Side-chain substitutions in a nanobody against an Lrp/AsnC regulator

The target is an Lrp/AsnC family transcriptional regulator from Alphaproteobacteria. Its site comprises a helix and neighboring strands, where hydrophobic side chains lie among charged and polar groups.

Target sequence: MDNLDRKLLSALRHNARAALSDLAQELGVTRATVRNRIDRLEQAGEILGYSVVMKGDTATEPVRGLMMIGIEGRGTERIMRQLKGLNTVRSVYSTNGRWDVIAEIGTDSLEAFDEALTQIRRFDGVSTSETSLLLSAKK

Starting binder, a 117-residue nanobody: QVQLQESGGGLVQPGGSLRLSCAASGSISSINLVGWYRQAPGKQREPVAISSSGGGTAYAEPVKGRFTISRDNAQNKVYLQMNSLKPEDTAVYYCWLDGYGRGPDSWGQGTQVTVSS

The two are predicted to dock like this:
């Protein structure tokens, strides 16, 4: 992947609907060059696809947080399954280093958020946790 | 273990304001969640406002727009500005620090807020 490819990918990241002529002008190449480069990047798997970001995609639960979880002993897989079973848990990741699991929590109220934290901390094997409230997504 | 002491409670008329303060005996700059809970007579203790170290805040619905949580990491204090107080806000208010590492949560002794004419 050369420098032109990187500039093209950056432009598409900001506007995937940019016209070929606009991209060609921005990059100082022909429309045919832009088209061929996009086709190559797609076939090579450097571009996996495109998506629509809707207004609703950025509207999430009123209270959101990332809970970092330390687990003593065995049970990481069991705890991840327990987390995935909670309606309030959007995503669960295993990780390495200081923490073992990260869970994204989203709830409709502060009361529900507090209940979710309390419930998770009572799971057998959860020894430590640290939670940060999410402010807003940046694009 | 961090000790917490609340102040600023009292008797106030409906529509009045109070500012609660919570002094921590140790550093709060590394604690992710701090906040205020309250317990009215005959009710369970409930969260009122929570602040994260990154600046995020969350409020219980009955207090949104009226209450503002803030924290002063340099002085190890947490505040709750309570405006437009209502009789329903009458409760004991507790300062809270989320457990960090292997400890239980830290709670203050509570300060009474009474909203009555």
């Amino acid at each position: 992947m050369d420098n032109l490819d990187r500039k093209l990918l950056s432009a598409l990241r900001h506007n995937a609907r940019a016209a070929l002529s606009d991209l060609a002008q921005e990059l100082g190449v022909t429309r045919a060059t832009v088209r061929n480069r996009i086709d190559r990047l797609e076939q090579a798997g450097e571009i996996l696809g495109y998506s629509v970001v809707m207004k609703g995609d950025t509207a999430t639960e009123p209270v959101r947080g990332l809970m970092m979880i330390g687990i003593e002993g065995r049970g990481t897989e069991r705890i991840m399954r327990q987390l995935k079973g909670l309606n309030t848990v959007r995503s669960v990741y295993s990780t390495n280093g200081r923490w073992d699991v990260i869970a994204e929590i989203g709830t409709d109220s502060l009361e529900a958020f507090d209940e979710a934290l309390t419930q998770i901390r009572r799971f057998d094997g959860v020894s430590t946790s640290e939670t940060s409230l999410l402010l807003s997504a940046k694009k | 273990q961090v000790q917490l002491q609340e102040s600023g409670g009292g008797l106030v008329q409906p529509g009045g304001s109070l500012r609660l303060s919570c002094a921590a005996s140790g550093s709060i700059s590394s604690i992710n969640l701090v906040g205020w809970y309250r317990q009215a007579p005959g009710k369970q203790r409930e969260p009122v406002a929570i602040s994260s170290s990154g600046g995020g805040t969350a409020y219980a619905e009955p207090v949104k727009g009226r209450f503002t949580i803030s924290r002063d990491n340099a002085q190890n204090k947490v505040y709750l500005q309570m405006n437009s107080l209502k009789p329903e806000d009458t409760a004991v208010y507790y300062c809270w620090l989320d457990g960090y590492g292997r400890g239980p949560d830290s709670w203050g002794q509570g300060t009474q807020v009474t909203v009555s004419s």

All structures and binding changes described here are computed predictions, not laboratory measurements. Numbering is sequential along each chain and follows no antibody scheme.

In the starting complex, the binder's framework meets the helix, with Tyr37 hydrogen-bonded to target Asp114 and Pro47 resting against target Leu110. Its variable loops, CDR1 to CDR3, cover the strands, and binder Leu33, Ile50 and Ser52 gather around target Leu133. Every substitution is in the binder. Each mutant is made from, and compared with, the best design so far, and only improvements are carried forward.

(1) Proline goes in place of Gly55, tryptophan in place of Tyr59 and aspartate in place of Arg102. Gly55 and Tyr59 graze target Leu135 and Leu110 respectively, while Arg102 forms a salt bridge with target Glu72. With these substitutions, we see looser predicted binding. No reliable structure emerges. Reversing the charge opposite a glutamate may be costly, but the three effects cannot be separated.

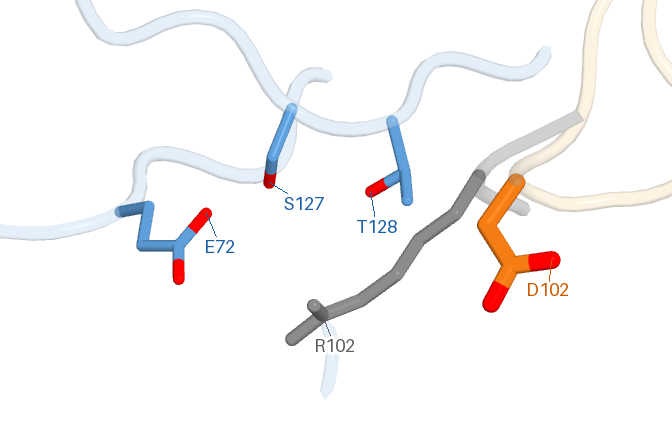
Aspartate in place of Arg102, with the old side chain gray, the new one orange and target Glu72, Ser127 and Thr128 blue. The close-ups each come from a single predicted structure, whose polar contacts are dashed; a bond that most other predictions lack is treated as absent in the text.

(2) This mutant has threonine in place of Asn32, aspartate in place of Leu33 and alanine in place of Gly101. Asn32 hydrogen-bonds to target Glu130, Leu33 lies against target Thr131 and Leu133, and Gly101 skims target residues 127 to 129. The set is predicted to hurt binding. The binder's placement is uncertain, though a charge in a hydrophobic contact is a plausible liability.

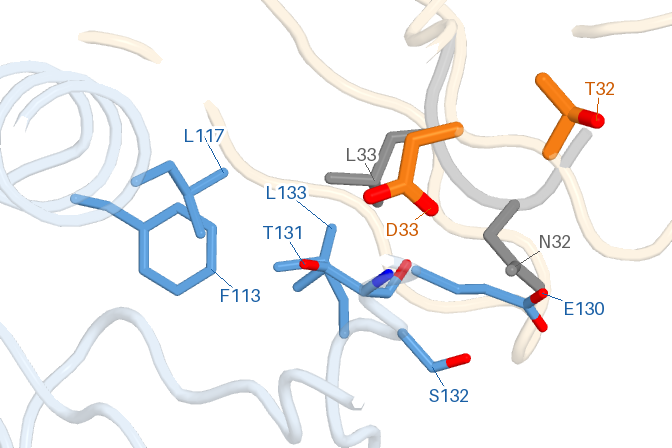
Aspartate in place of Leu33 and threonine in place of Asn32, with target Phe113, Leu117 and Glu130 to Leu133.

(3) Threonine in place of Ser52, which contacts target Leu133, accompanies alanine in place of Gly101, at the edge of the target strand. The computed effect on binding is unfavorable. Each substitution adds only a methyl group, which may mean that one position has little room, but no dependable structure confirms this.

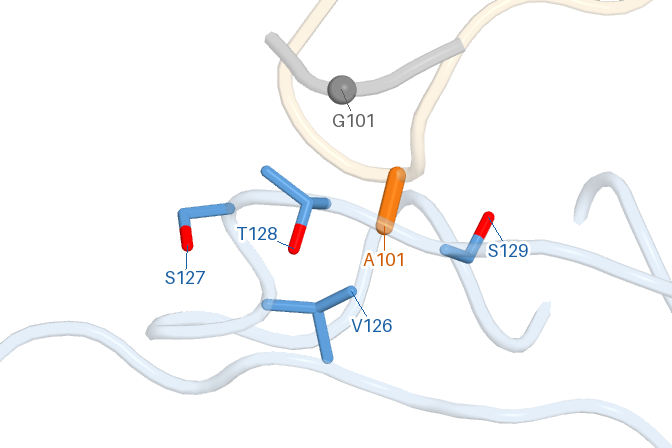
Alanine in place of Gly101, with target Val126 to Ser129.

(4) Alanine goes in place of both Leu33, which rests on target Thr131 and Leu133, and Gly55, which brushes target Leu135. The mutant is modelled as a worse binder than the best design so far. Its contacts are unresolved. Shortening the leucine probably removes useful hydrophobic packing, although position 55 may contribute.

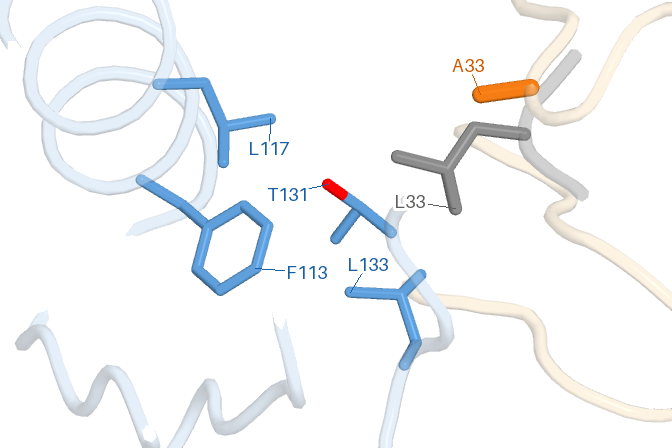
Alanine in place of Leu33, with target Phe113, Leu117, Thr131 and Leu133.

(5) Aspartate in place of Asn32, the partner of target Glu130, joins threonine in place of Ser52 and alanine in place of Gly101, both along the same target strand. The prediction is looser binding. No trustworthy geometry results. Aspartate could repel the glutamate, but the other two substitutions already do harm without it.

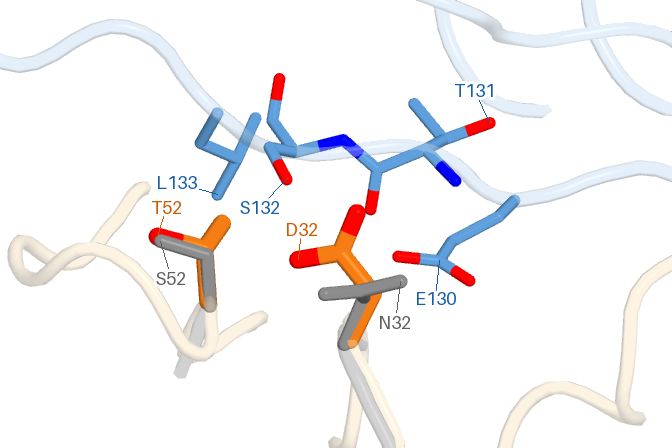
Aspartate in place of Asn32 and threonine in place of Ser52, with target Glu130 to Leu133.

(6) Valine goes in place of Tyr59, a marginal contact of target Leu110, and alanine in place of Asp98, which forms a salt bridge with target Arg121. The pair hurts computed binding. The arrangement of the chains is unclear, and loss of the charge pair is only one possible cause.

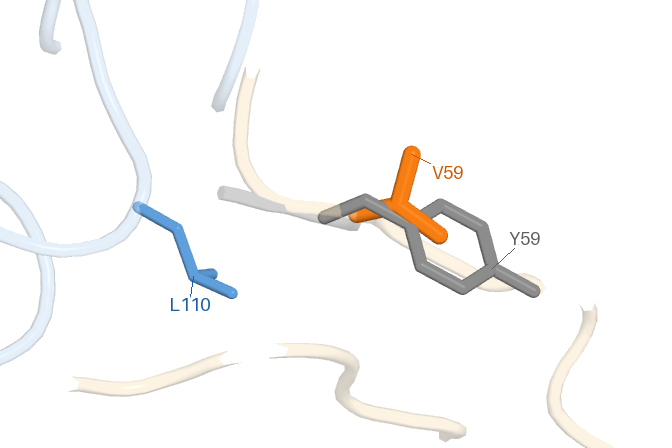
Valine in place of Tyr59, with target Leu110.

(7) Glutamate in place of Asp98 keeps the charge facing target Arg121 and adds one methylene of reach. The predicted effect is essentially null, and aspartate stays. The longer acid seems tolerated, although its contacts cannot be assigned with confidence.

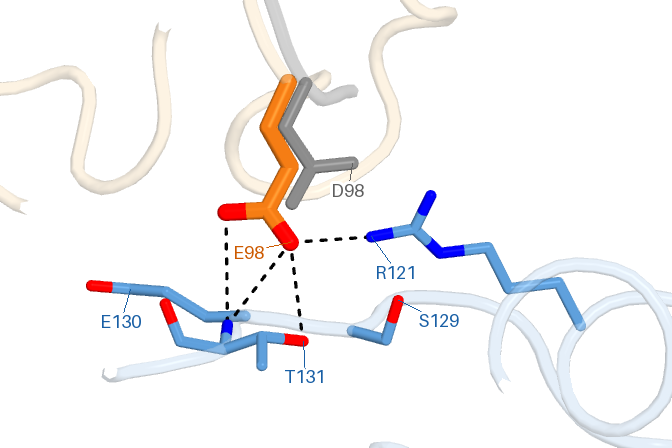
Glutamate in place of Asp98, with target Arg121 and Ser129 to Thr131.

(8) Aspartate goes in place of Ser52, the CDR2 residue lying against target Leu133. This mutant is predicted to be a better binder and becomes the best design so far. Asp52 keeps the packing and adds a hydrogen bond to the backbone of target Leu133. Its carboxylate probably reaches a backbone amide that the shorter serine does not engage.

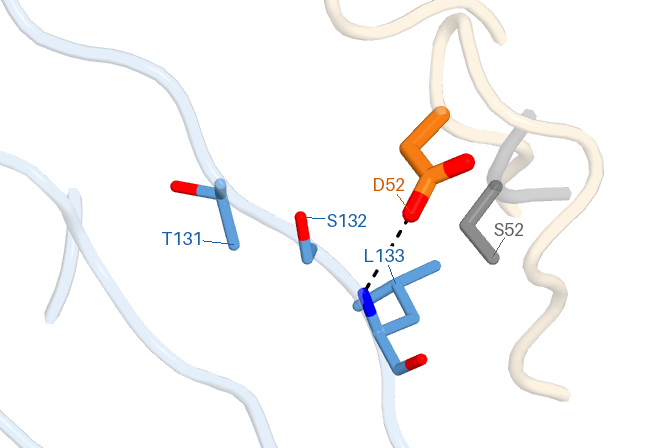
Aspartate in place of Ser52, with target Thr131, Ser132 and Leu133.

(9) Leucine goes in place of Pro104, a CDR3 residue without persistent target contact. We see tighter predicted binding, and the substitution is kept. Leucine makes no lasting contact here either, so the interface does not explain the gain. Removing proline's backbone constraint may let the loop settle differently.

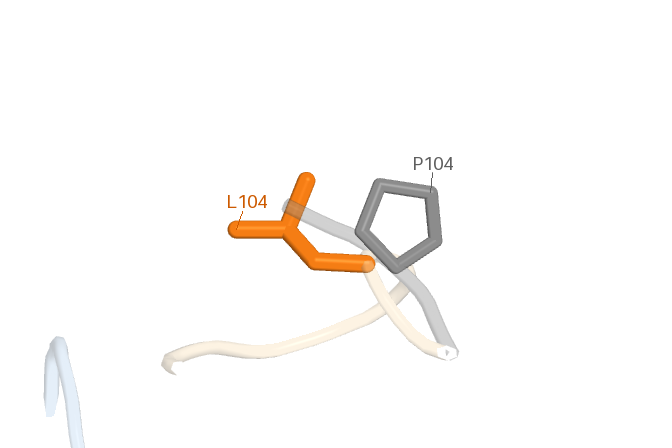
Leucine in place of Pro104, with no target residue close enough to draw.

(10) Methionine goes in place of Gly56, which scarcely reaches target Leu133, and glutamate in place of Asp98, the partner of target Arg121. Together they help modelled binding, and both are retained. Met56 covers target Leu133 and Leu135, while Glu98 trades the salt bridge for hydrogen bonds to the side chain and backbone of target Thr131. The backbones of binder Gly99 and Gly101 now engage target Arg121, and binder Tyr100 leaves target Glu130. Since glutamate alone is neutral in mutant 7, the added hydrophobic cover is an attractive explanation, but the background has changed and either substitution may matter.

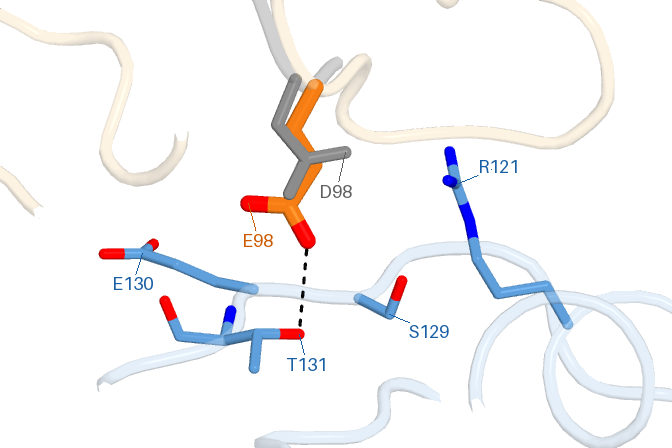
Glutamate in place of Asp98, with target Arg121, Ser129, Glu130 and Thr131.

(11) This mutant has arginine in place of Ser53, which lacks a steady partner, and tyrosine in place of Arg102, which now only brushes target Arg121, Val126 and Ser127. The computed effect is favorable, and both are carried forward. Tyr102 lies against target Arg121 and Arg122 and hydrogen-bonds to the latter, while Arg53 finds no stable contact. An aromatic ring suits long arginine side chains and may explain the gain, though it is not tested alone.

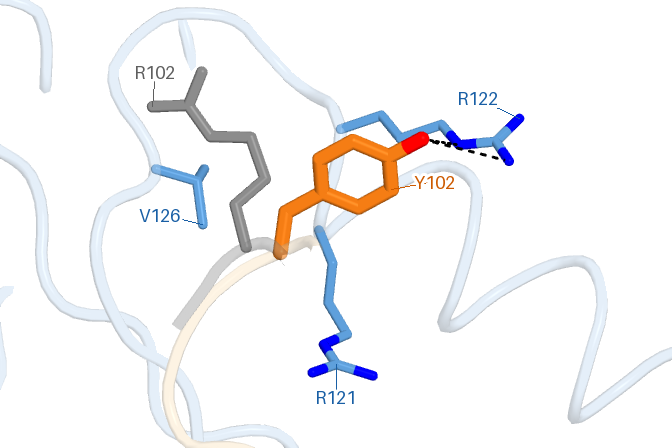
Tyrosine in place of Arg102, with target Arg121, Arg122 and Val126.

(12) Leucine goes in place of Tyr102, the ring against target Arg121 and Arg122. The mutant is expected to bind about as well as the best design so far, which keeps its tyrosine. Leucine contacts only target Arg121, suggesting that packing there matters more than the hydrogen bond.

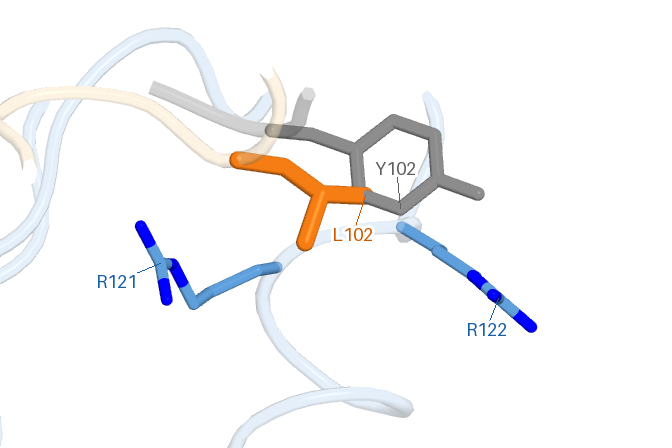
Leucine in place of Tyr102, with target Arg121 and Arg122.

(13) Asparagine goes in place of Gly99, leucine in place of Gly101 and glutamate in place of Asp105. All three original residues engage target Arg121, the glycines through their backbones and the aspartate by a salt bridge. We see looser binding in the prediction. Glu105 keeps the bridge and binder Glu98 gains one, but positions 99 and 101 disengage, binder Tyr100 loses its backbone bond to target Ser129, and binder Tyr102 leaves target Arg122. Replacing the glycines probably reshapes the loop.

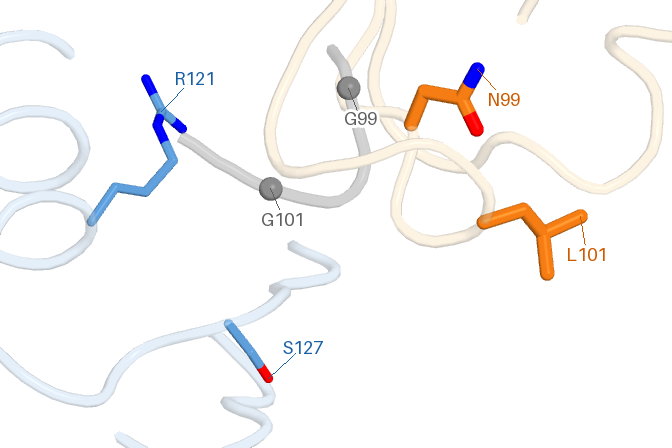
Asparagine in place of Gly99 and leucine in place of Gly101, with target Arg121 and Ser127.

(14) Phenylalanine goes in place of Tyr100, which leans on target Thr128 and shares a backbone hydrogen bond with target Ser129. This neither clearly helps nor hurts predicted binding, and tyrosine stays. The backbone bond survives while the packing lapses, so the hydroxyl appears to contribute little.

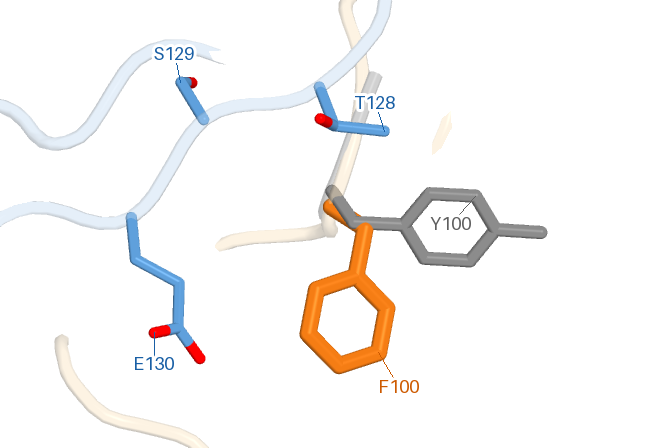
Phenylalanine in place of Tyr100, with target Thr128, Ser129 and Glu130.

(15) Serine goes in place of Asp52, and glycine in place of both Met56 and Tyr102. These residues engage, respectively, the backbone of target Leu133, the target's Leu133 and Leu135, and its Arg121 and Arg122. The predicted effect is strongly unfavorable. Ser52 lacks the hydrogen bond, Gly56 hardly reaches the leucines, and Gly102 bonds to the backbone of target Ser127. Binder residues 99 to 101 lose their backbone bonds to the target. Reduced packing in two loops is a likely cause.

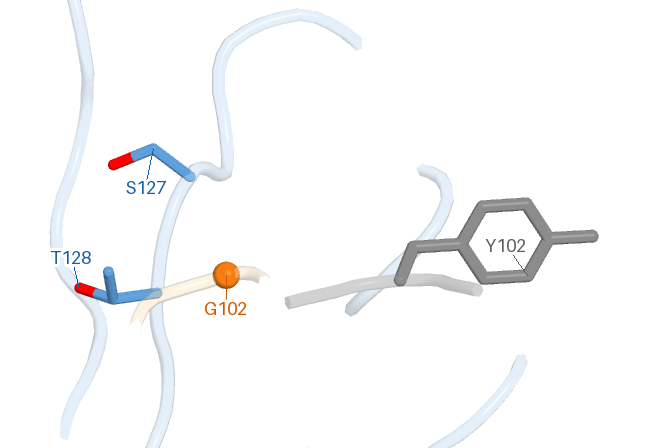
Glycine in place of Tyr102, with target Ser127 and Thr128.

(16) Glycine in place of Tyr102, the partner of the two target arginines, is now the sole substitution. The mutant is modelled as a far worse binder than the best design so far. Gly102 merely grazes target Ser127 and Thr128, and binder residues 99 to 101 again lose their backbone bonds. New salt bridges, from binder Arg53 to target Glu130 and binder Glu98 to target Arg121, do not compensate. Because leucine is tolerated, bulk at position 102 probably supplies packing and helps hold the loop.

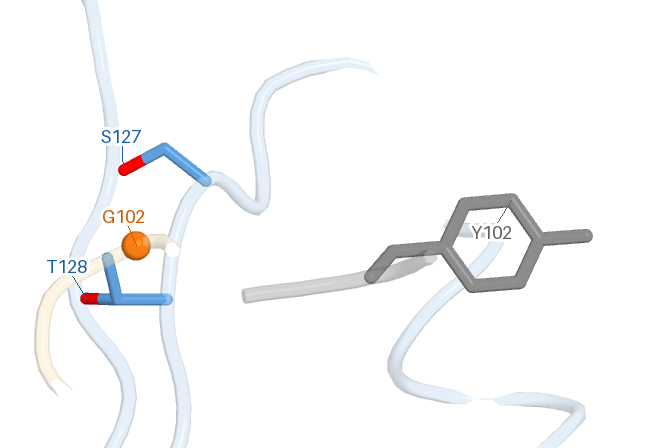
Glycine in place of Tyr102, with target Ser127 and Thr128 and the earlier binder superimposed.

(17) Tryptophan goes in place of Thr57, threonine in place of Tyr100 and tyrosine in place of Asp105. Thr57 skims target Leu133, Tyr100 meets target Thr128 and Ser129, and Asp105 pairs with target Arg121. We see much looser computed binding. Trp57 remains peripheral, Thr100 loses the backbone bond, and Tyr105 exchanges the salt bridge for a hydrogen bond to target Thr118. Binder Gly99, Gly101 and Tyr102 lose their hydrogen bonds to the target arginines, suggesting a CDR3 rearrangement that cannot be traced to one substitution.

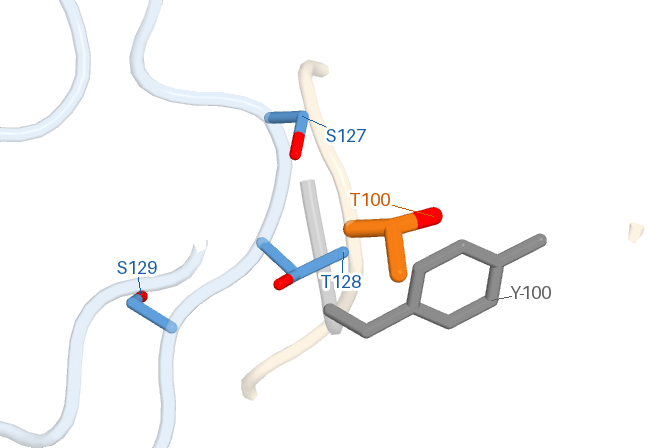
Threonine in place of Tyr100, with target Ser127, Thr128 and Ser129.

(18) Alanine goes in place of Ile31, glycine in place of Asn32 and glutamine in place of Asp105. Ile31 has no regular partner, Asn32 contacts target Glu130 and hydrogen-bonds to target Thr131 and Ser132, and Asp105 pairs with target Arg121. The set helps predicted binding and is kept. Ala31 stays out of contact, Gly32 and Gln105 touch only lightly, and binder residues 99 to 101 lose their backbone bonds. However, binder Asp52 now meets target Ser132, binder Arg53 pairs with target Glu130, and binder Glu98 hydrogen-bonds to target Ser129. Smaller CDR1 side chains may let these residues fit the strand more closely, though no substitution is isolated.

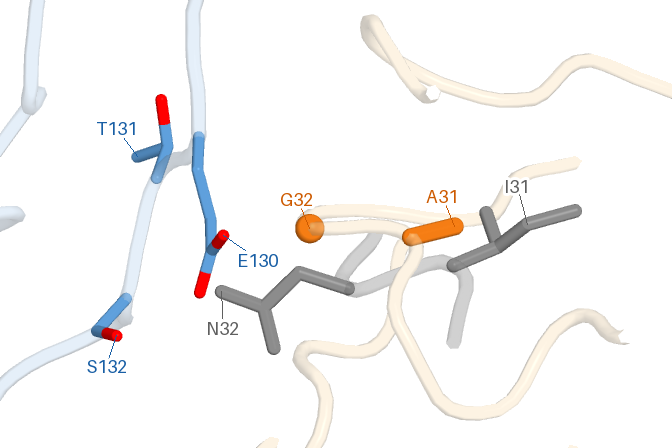
Glycine in place of Asn32 and alanine in place of Ile31, with target Glu130, Thr131 and Ser132.

Mutant 18 is the best design overall, with a confidently modelled interface and far better predicted binding than the start. It carries Ala31, Gly32, Asp52, Arg53, Met56, Glu98, Tyr102, Leu104 and Gln105.

Final sequence: QVQLQESGGGLVQPGGSLRLSCAASGSISSAGLVGWYRQAPGKQREPVAISDRGGMTAYAEPVKGRFTISRDNAQNKVYLQMNSLKPEDTAVYYCWLEGYGYGLQSWGQGTQVTVSS

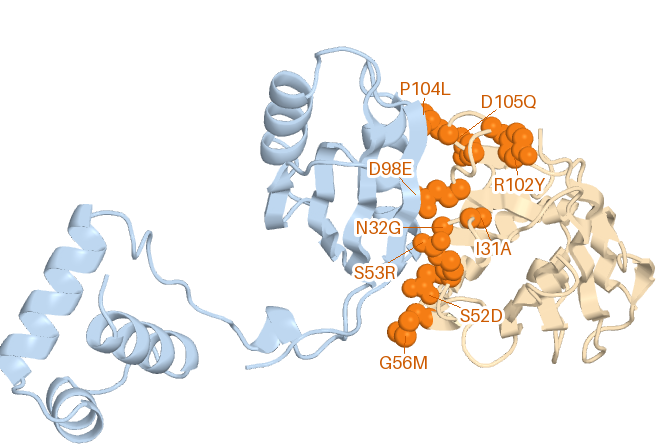
The whole final complex, with the target pale blue, the binder pale orange and side chains that differ from the start as orange spheres.

The predictions favor hydrophobic cover around target Leu133, supplied by binder Leu33, Ile50 and Met56, together with polar groups that reach the same strand. Binder Asp52 and Glu98 bond to its backbone and hydroxyls, and binder Arg53 complements target Glu130. Binder Tyr37 and Pro47 meet the helix, although neither is varied.

In CDR3, the predictions favor leucine over proline at position 104, which in the final complex lies against target Arg121 and Val126 to Thr128. They also favor a bulky, uncharged residue at 102, even though Tyr102 is not among the final complex's main contacts.

The clearest thing to avoid is glycine at binder position 102. Shortening or charging binder Leu33 and enlarging binder Gly101 are also suspect, though tested only in combinations. Individual salt bridges are a poor guide at this site, since predicted binding can improve as they disappear and worsen as they form.